Researcher: The target is a HicB-like antitoxin domain-containing protein from an unclassified Alkalinema, and the binder is a nanobody.

Target sequence: MHNPYTMVIQWSALEQNYAVFFPEFEGIVHQPCATGRTFAEAAQRGQQALHILIEHLEDGGLPLPAPKTHPHPRQVA

Starting nanobody: QVKLEESGGGLVQAGGSLRLSCAASGRTDSVNLMGWFRQTPGKERELVAAITRNRGSTHYADSVKGRFTISRDNAKSTVYLQMNSLKPEDTAVYYCAADGPFSLWGYWGPGTQVTVSS

Predicted complex (target, then binder):
């Protein structure tokens, strides 16, 4: 069973690629954690990076961050 | 600070083998994650293999599973990549990488060329 972490993929005009961020890991590792030339490539590399990041933290005996939950839809002003 | 230096690259026939080494120096007791990336011209670096310090957990790119083996010798602060059944598609500059204070892959070696001829 995999951990339900959030992956954010954003176009970076400066780097001319898609950058991958994991909000739950803010302050734990510098981001972006992966990049890709296409959205699909960034997603694949992001999943790979997340797996390695989790293995890295567990190997060091460090706690994993709590997963964030998406706010319920239709909660607007 | 950590310094990484690769060795073992070169020219090899398809179907052959090479063993890459990466020696870490400096504050090597702080190096917990090590791995290998490769890059061909015009493409971004791609992860080939990774290994953790304590559990020795490994990860491989699908394209190299069953052919490449990553290992490490913590006493020598060295990581190895045994590359078997090499294909022309494996031709690339291979980079050693290690975790930094705030970066999953914060330290990088200068790279070593691997060329697989048909």
């Amino acid at each position: 069973m995999h951990n339900p972490y959030t992956m954010v993929i954003q176009w970076s005009a400066l780097e001319q690629n898609y950058a991958v961020f994991f909000p739950e890991f803010e302050g734990i590792v510098h981001q972006p954690c992966a990049t890709g030339r296409t959205f699909a490539e960034a997603a694949q590399r992001g999943q790979q990076a997340l797996h390695i990041l989790i293995e890295h933290l567990e190997d060091g005996g460090l706690p994993l961050p709590a997963p964030k939950t998406h706010p319920h839809p239709r909660q607007v002003a | 600070q950590v310094k990484l230096e690769e060795s073992g690259g070169g020219l090899v026939q398809a179907g052959g083998s090479l063993r890459l080494s990466c020696a870490a120096s400096g504050r090597t007791d702080s190096v917990n994650l090590m791995g290998w990336f490769r890059q061909t011209p015009g493409k971004e670096r791609e992860l080939v293999a990774a290994i953790t310090r304590n559990r020795g957990s490994t990860h491989y790119a699908d394209s190299v599973k069953g052919r490449f083996t990553i290992s490490r010798d913590n006493a020598k602060s060295t990581v190895y990549l045994q590359m078997n059944s090499l294909k022309p598609e494996d031709t690339a500059v291979y980079y050693c990488a290690a975790d930094g204070p705030f970066s999953l892959w914060g330290y990088w070696g200068p790279g070593t060329q691997v060329t697989v001829s048909s």

Where do they meet?

Modeller: Mainly along a target helix running through Q48, I52, H56 and the acidic E55, E58 and D59, with a loop at H30 nearby. The structures and binding effects here, however plausible, are computed rather than measured. Numbering is sequential along each chain, not by an antibody scheme. Swaps always name binder residues, and each variant is compared with the template, the best design so far.

Researcher: What does N32S+L33P+F102Y do?

Modeller: It is predicted to bind worse. No reliable pose emerges. In CDR1, L33 rests against target I52 and H56, and proline may disturb that fit.

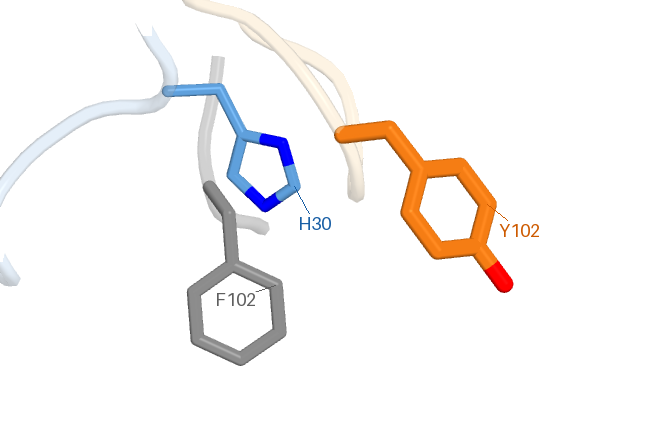
F102Y overlaid on the template's pose near target H30, with the old side chain gray, the new orange and the target's residues blue. In every panel, a dashed line is a polar contact in that particular model; the discussion ignores those that don't recur across predictions.

Researcher: And N54V+R55S, in CDR2?

Modeller: That underperforms in silico. Its placement is uncertain, but these side chains cannot reproduce N54's hydrogen bond to target D59 or R55's salt bridge with target E58.

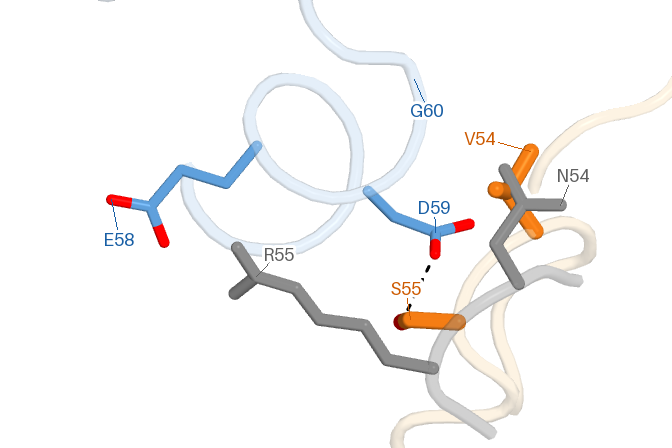
N54V+R55S beside target E58, D59 and G60.

Researcher: T52Y+F102Y+L104I?

Modeller: It comes out behind in the prediction, without a dependable pose. Binder T52 hydrogen-bonds to target D59, and tyrosine may be too bulky there.

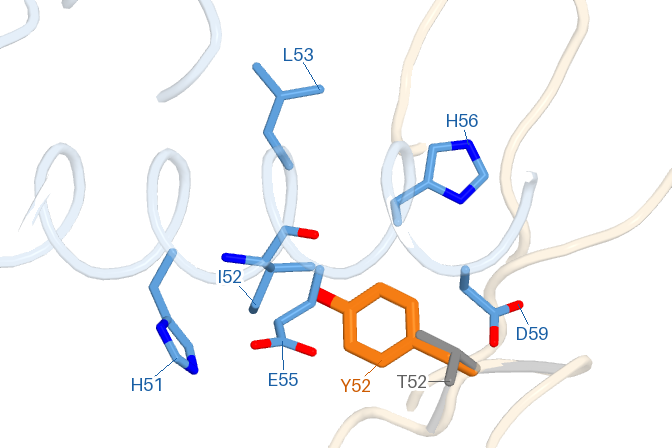
T52Y overlaid on the template's pose near target E55, H56 and D59.

Researcher: What about D99T+S103Q, in CDR3?

Modeller: This is predicted to improve binding and becomes the template. Position 99 still meets target H56, and 103 only grazes target H30. Binder N32 gains contact with H56 and N54 another hydrogen bond to target D59, while S57 loses its bond to target E55. Shedding a negative charge near an acidic helix may help.

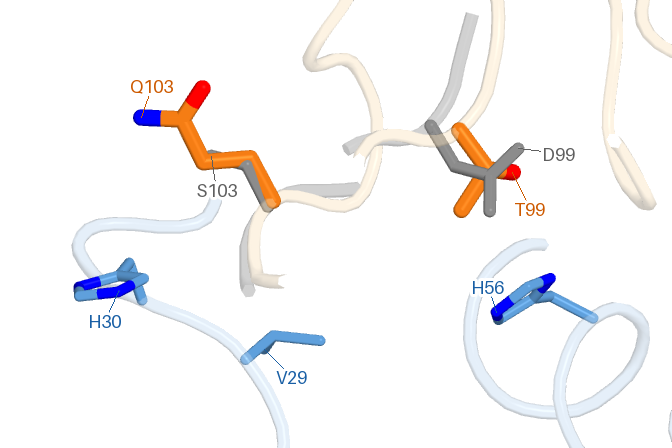
D99T+S103Q with target V29, H30 and H56.

Researcher: T99N+Q103S+L104M?

Modeller: It comes out far ahead in the prediction and is the new template. N99 stays against target H56, and 103 returns to serine. Where leucine touched target L53 and H56, M104 reaches A49, I52 and L53. Flexible methionine plausibly suits that hydrophobic patch, though N99 may share the credit.

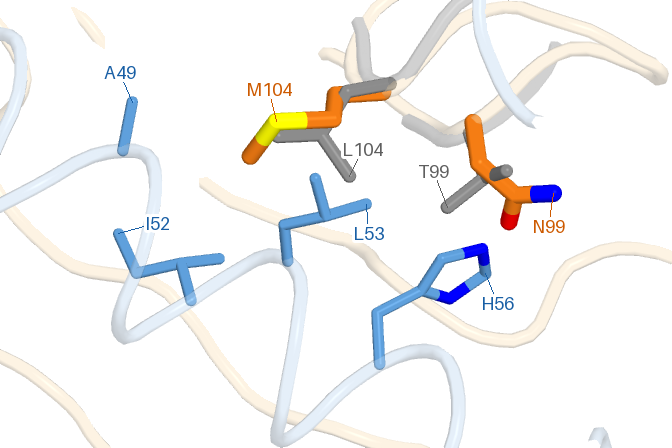
T99N+L104M with target A49, I52, L53 and H56.

Researcher: N32D+T52V?

Modeller: Predicted binding is much worse. Binder D32 loses asparagine's hydrogen bond to the backbone of target H56 and brings a negative charge near target D59. Valine keeps threonine's packing but lacks the hydroxyl that bonded to D59. Either could hurt.

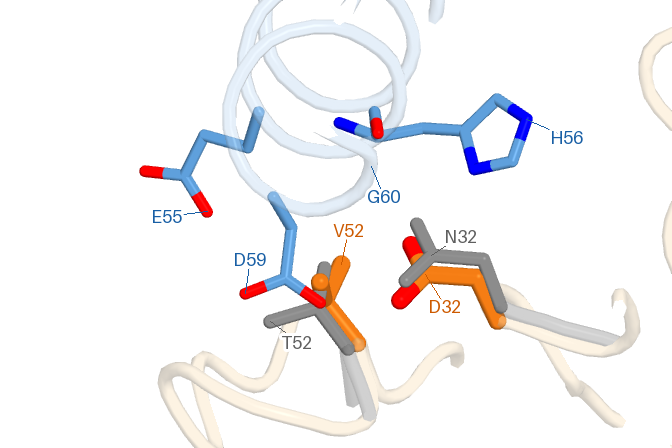
N32D+T52V with target E55, H56 and D59.

Researcher: How does N32F+R53H+S57P fare?

Modeller: It underperforms badly in silico, with no trustworthy placement. Phenylalanine cannot supply N32's hydrogen bonds to target H56, and proline might distort CDR2.

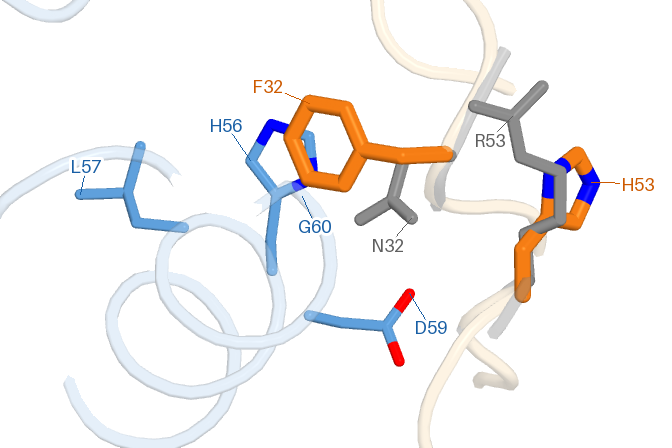
N32F+R53H overlaid on the template's pose near target H56 and D59.

Researcher: N54I+R55K?

Modeller: The pair is predicted to be tolerated, about level with the template, which stays. The salt bridge to target E58 and N54's side-chain hydrogen bond disappear, but both positions still bond to target D59 through their backbones, which may be enough.

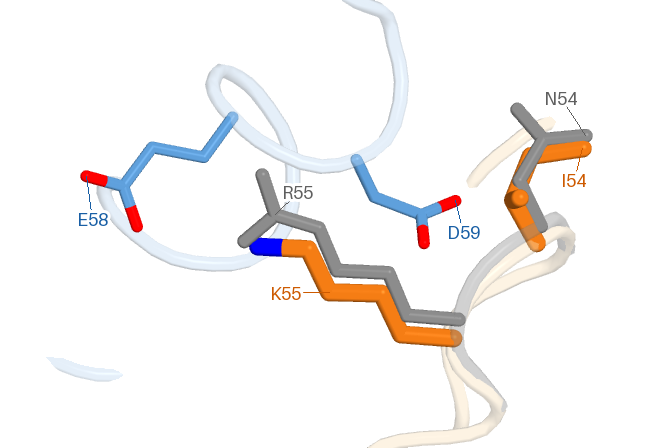
N54I+R55K beside target E58 and D59.

Researcher: D29S+T52S+N54I?

Modeller: This is predicted to impair binding severely. Position 29 has no lasting contact either way. S52 keeps the hydrogen bond to target D59 but loses contact with target E55, and I54 now forms no hydrogen bond to D59. Binder N32 and R55 also lose packing, suggesting a wider loosening.

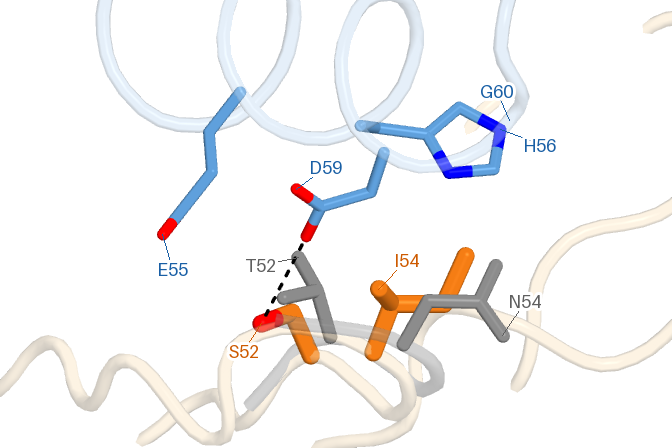
T52S+N54I with target E55, H56 and D59.

Researcher: What of H59S+S103H?

Modeller: It comes out about even in the prediction, so the template stands. Binder S59 gives up target H51 and E55 but hydrogen-bonds to Q48, while H103 settles against target H30. Gains and losses may cancel.

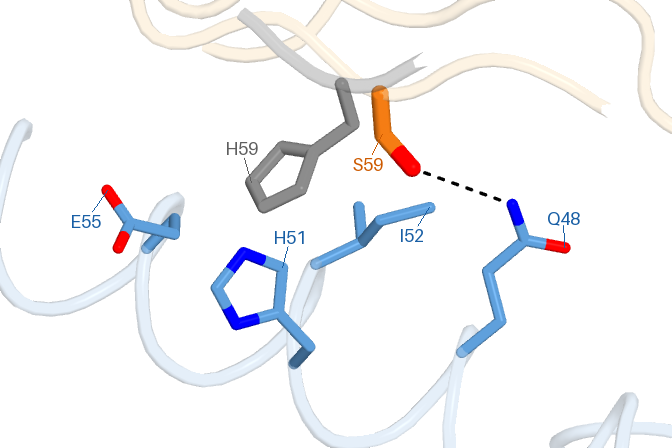
H59S with target Q48, H51, I52 and E55.

Researcher: T52I+M104D?

Modeller: It is predicted to be very damaging, and its pose is unresolved. Isoleucine removes the hydroxyl serving target D59, and aspartate would put a charge on methionine's hydrophobic patch.

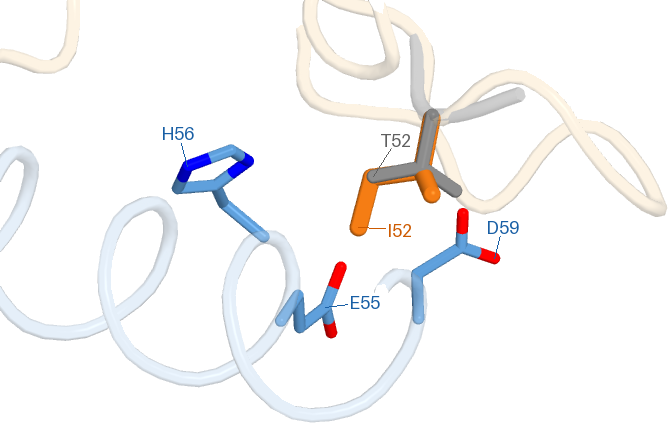
T52I overlaid on the template's pose near target E55, H56 and D59.

Researcher: R55N+F102Y?

Modeller: That falls far behind in the prediction. Binder N55 hydrogen-bonds to target D59 but loses the salt bridge with E58, and Y102 keeps phenylalanine's contacts with target H30. Since N54I+R55K lost that bridge without penalty, the contacts leave this unexplained, although lysine did preserve the positive charge.

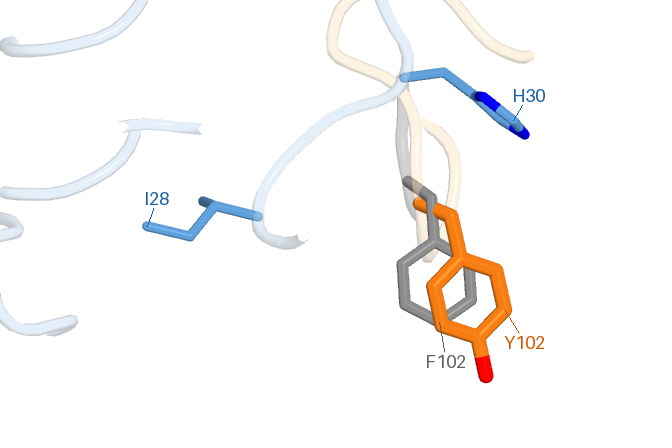
F102Y beside target I28 and H30.

Researcher: N32K+L33G?

Modeller: It is predicted to bind far worse. No convincing pose forms, but glycine has no side chain to replace leucine against target I52 and H56, and lysine may not reproduce N32's hydrogen bonds.

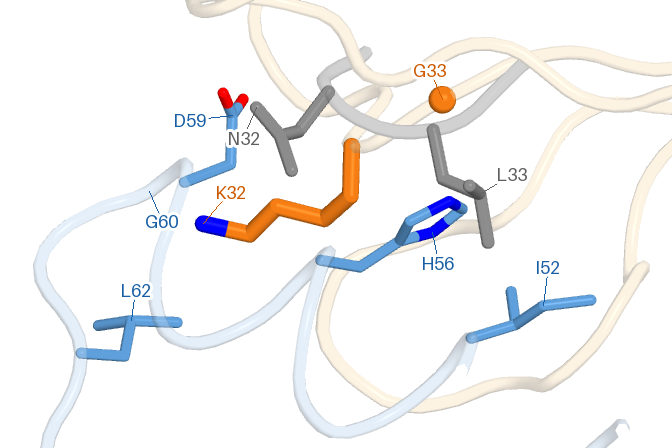
N32K+L33G with target I52, H56 and D59.

Researcher: And N32K+S103G+M104L?

Modeller: This underperforms heavily in silico. Binder K32 touches target H56 without asparagine's hydrogen bonds, L104 shifts from target A49 toward H56, and 103 remains marginal. The changes at 32 and 104 are both plausible causes.

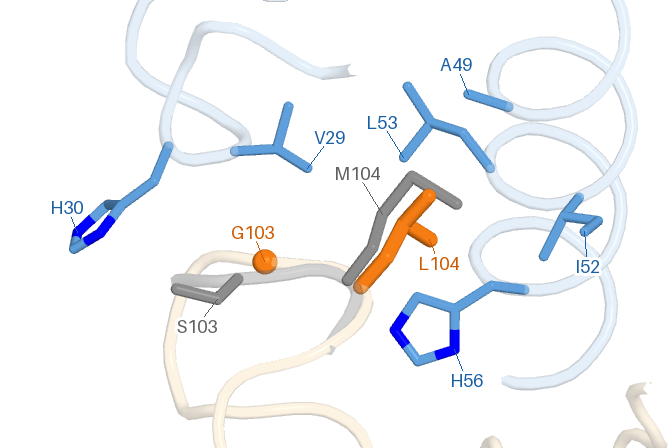
S103G+M104L with target H30, A49, I52, L53 and H56.

Researcher: N32K+L33I+N54I?

Modeller: The prediction puts it far behind, with no settled pose. Both replaced asparagines hydrogen-bonded to the target helix. N54I was tolerated alongside R55K, so suspicion leans toward CDR1.

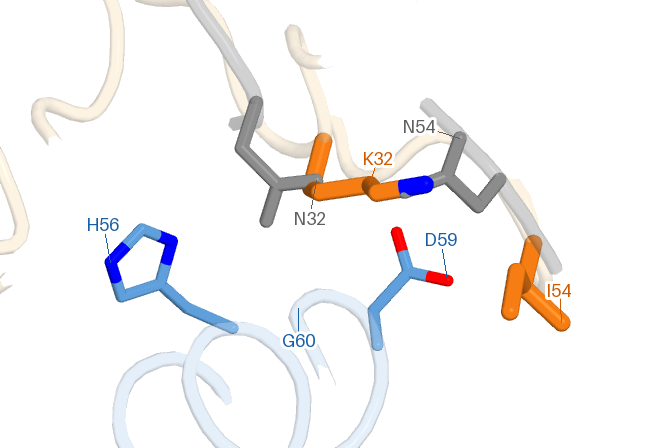
N32K+N54I with target H56, D59 and G60.

Researcher: And just N32K+L33I?

Modeller: That is also predicted to impair binding greatly, again without a reliable pose. The CDR1 swaps therefore suffice, perhaps by upsetting contacts with target I52 and H56, though their effects cannot be separated.

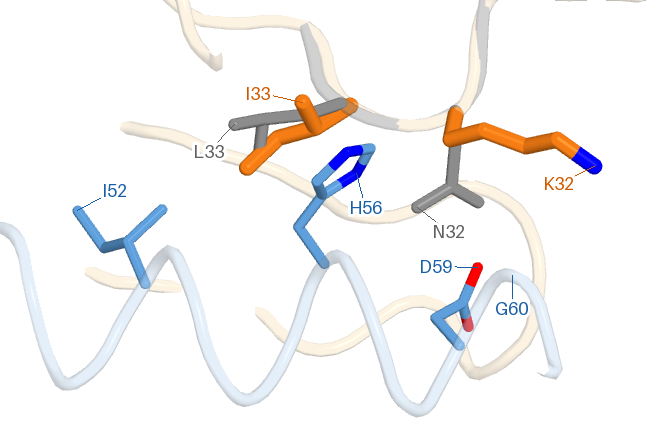
N32K+L33I overlaid on the template's pose near target I52, H56 and D59.

Researcher: R53L+R55K?

Modeller: It outperforms the template in silico and replaces it. Binder K55 forms a salt bridge with target E55 instead of E58, while binder L53 loses the backbone hydrogen bond to target D59. Binder N32 gains a bond to D59 but loses packing against target H56. The new charge pairing may help, but neither swap is isolated.

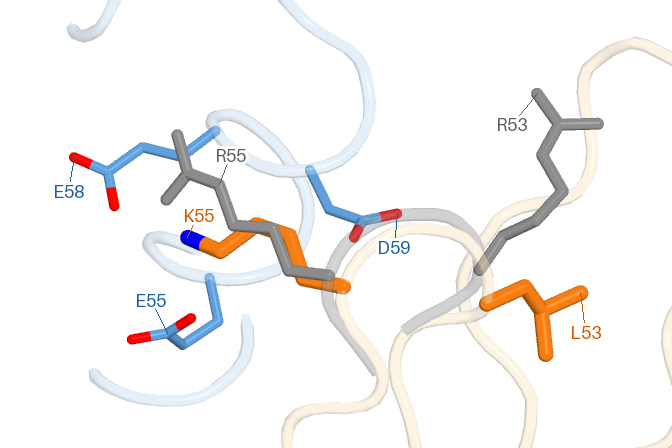
R53L+R55K with target E55, E58 and D59.

Researcher: N54A+K55R?

Modeller: This is predicted to bind much worse. Arginine trades the bridge to target E55 for bridges to E58 and D59, while A54 keeps only its backbone bond to D59. The new bridges apparently cannot make up for what is lost.

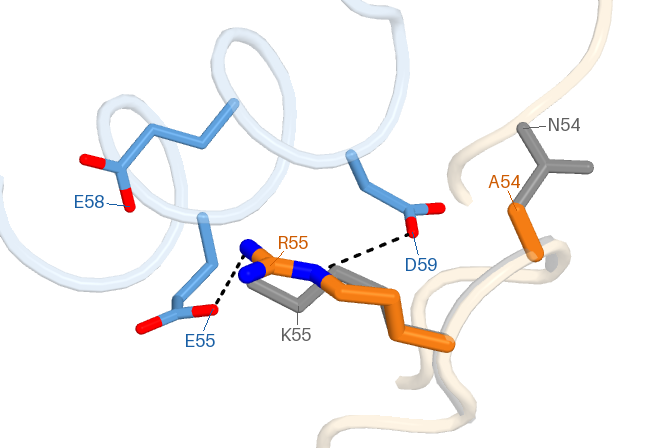
N54A+K55R with target E55, E58 and D59.

Researcher: T52R+K55A?

Modeller: It is predicted to be highly damaging, and cannot be placed with confidence. Alanine cannot pair with target E55, and arginine probably crowds threonine's spot despite the nearby acids.

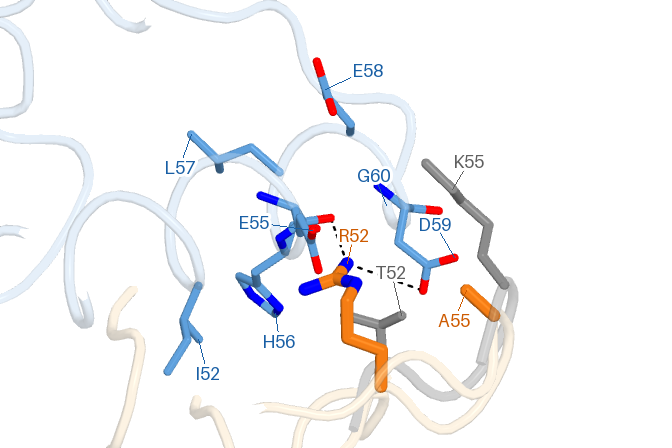
T52R+K55A with target E55, H56, E58 and D59.

Researcher: Which design is best overall?

Modeller: The one carrying R53L+R55K+D99N+L104M relative to the start. It is predicted to bind far better than the starting nanobody, with moderate confidence in the modelled interface.

Final sequence: QVKLEESGGGLVQAGGSLRLSCAASGRTDSVNLMGWFRQTPGKERELVAAITLNKGSTHYADSVKGRFTISRDNAKSTVYLQMNSLKPEDTAVYYCAANGPFSMWGYWGPGTQVTVSS

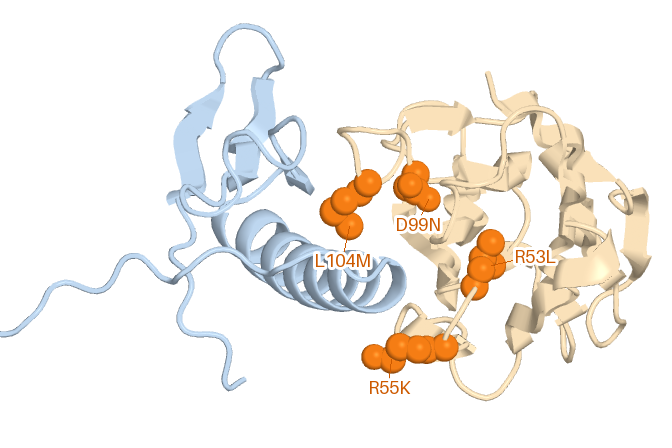
The final complex, target pale blue and binder pale orange, with side chains that differ from the start as orange spheres.

Researcher: What does this target want from a binder?

Modeller: The predictions favor compact, neutral hydrogen-bonding side chains around target H56 and D59, supplied by binder N32, T52 and N54, with neutral N99 alongside and a positive residue at 55 facing the acids. They favor hydrophobic cover for target A49, I52 and L53, from binder L33 and M104. Binder F102 holds target H30 through a backbone bond, and framework E44 pairs with target R45, though E44 is never varied.

Binder positions 59 and 103 look more forgiving. Every variant altering 32, 33 or 52 falls behind, always with accompanying swaps. With that caveat, the predictions argue against charge or bulk at 32, replacing L33 or T52, removing the positive charge at 55, and putting an acid at 104.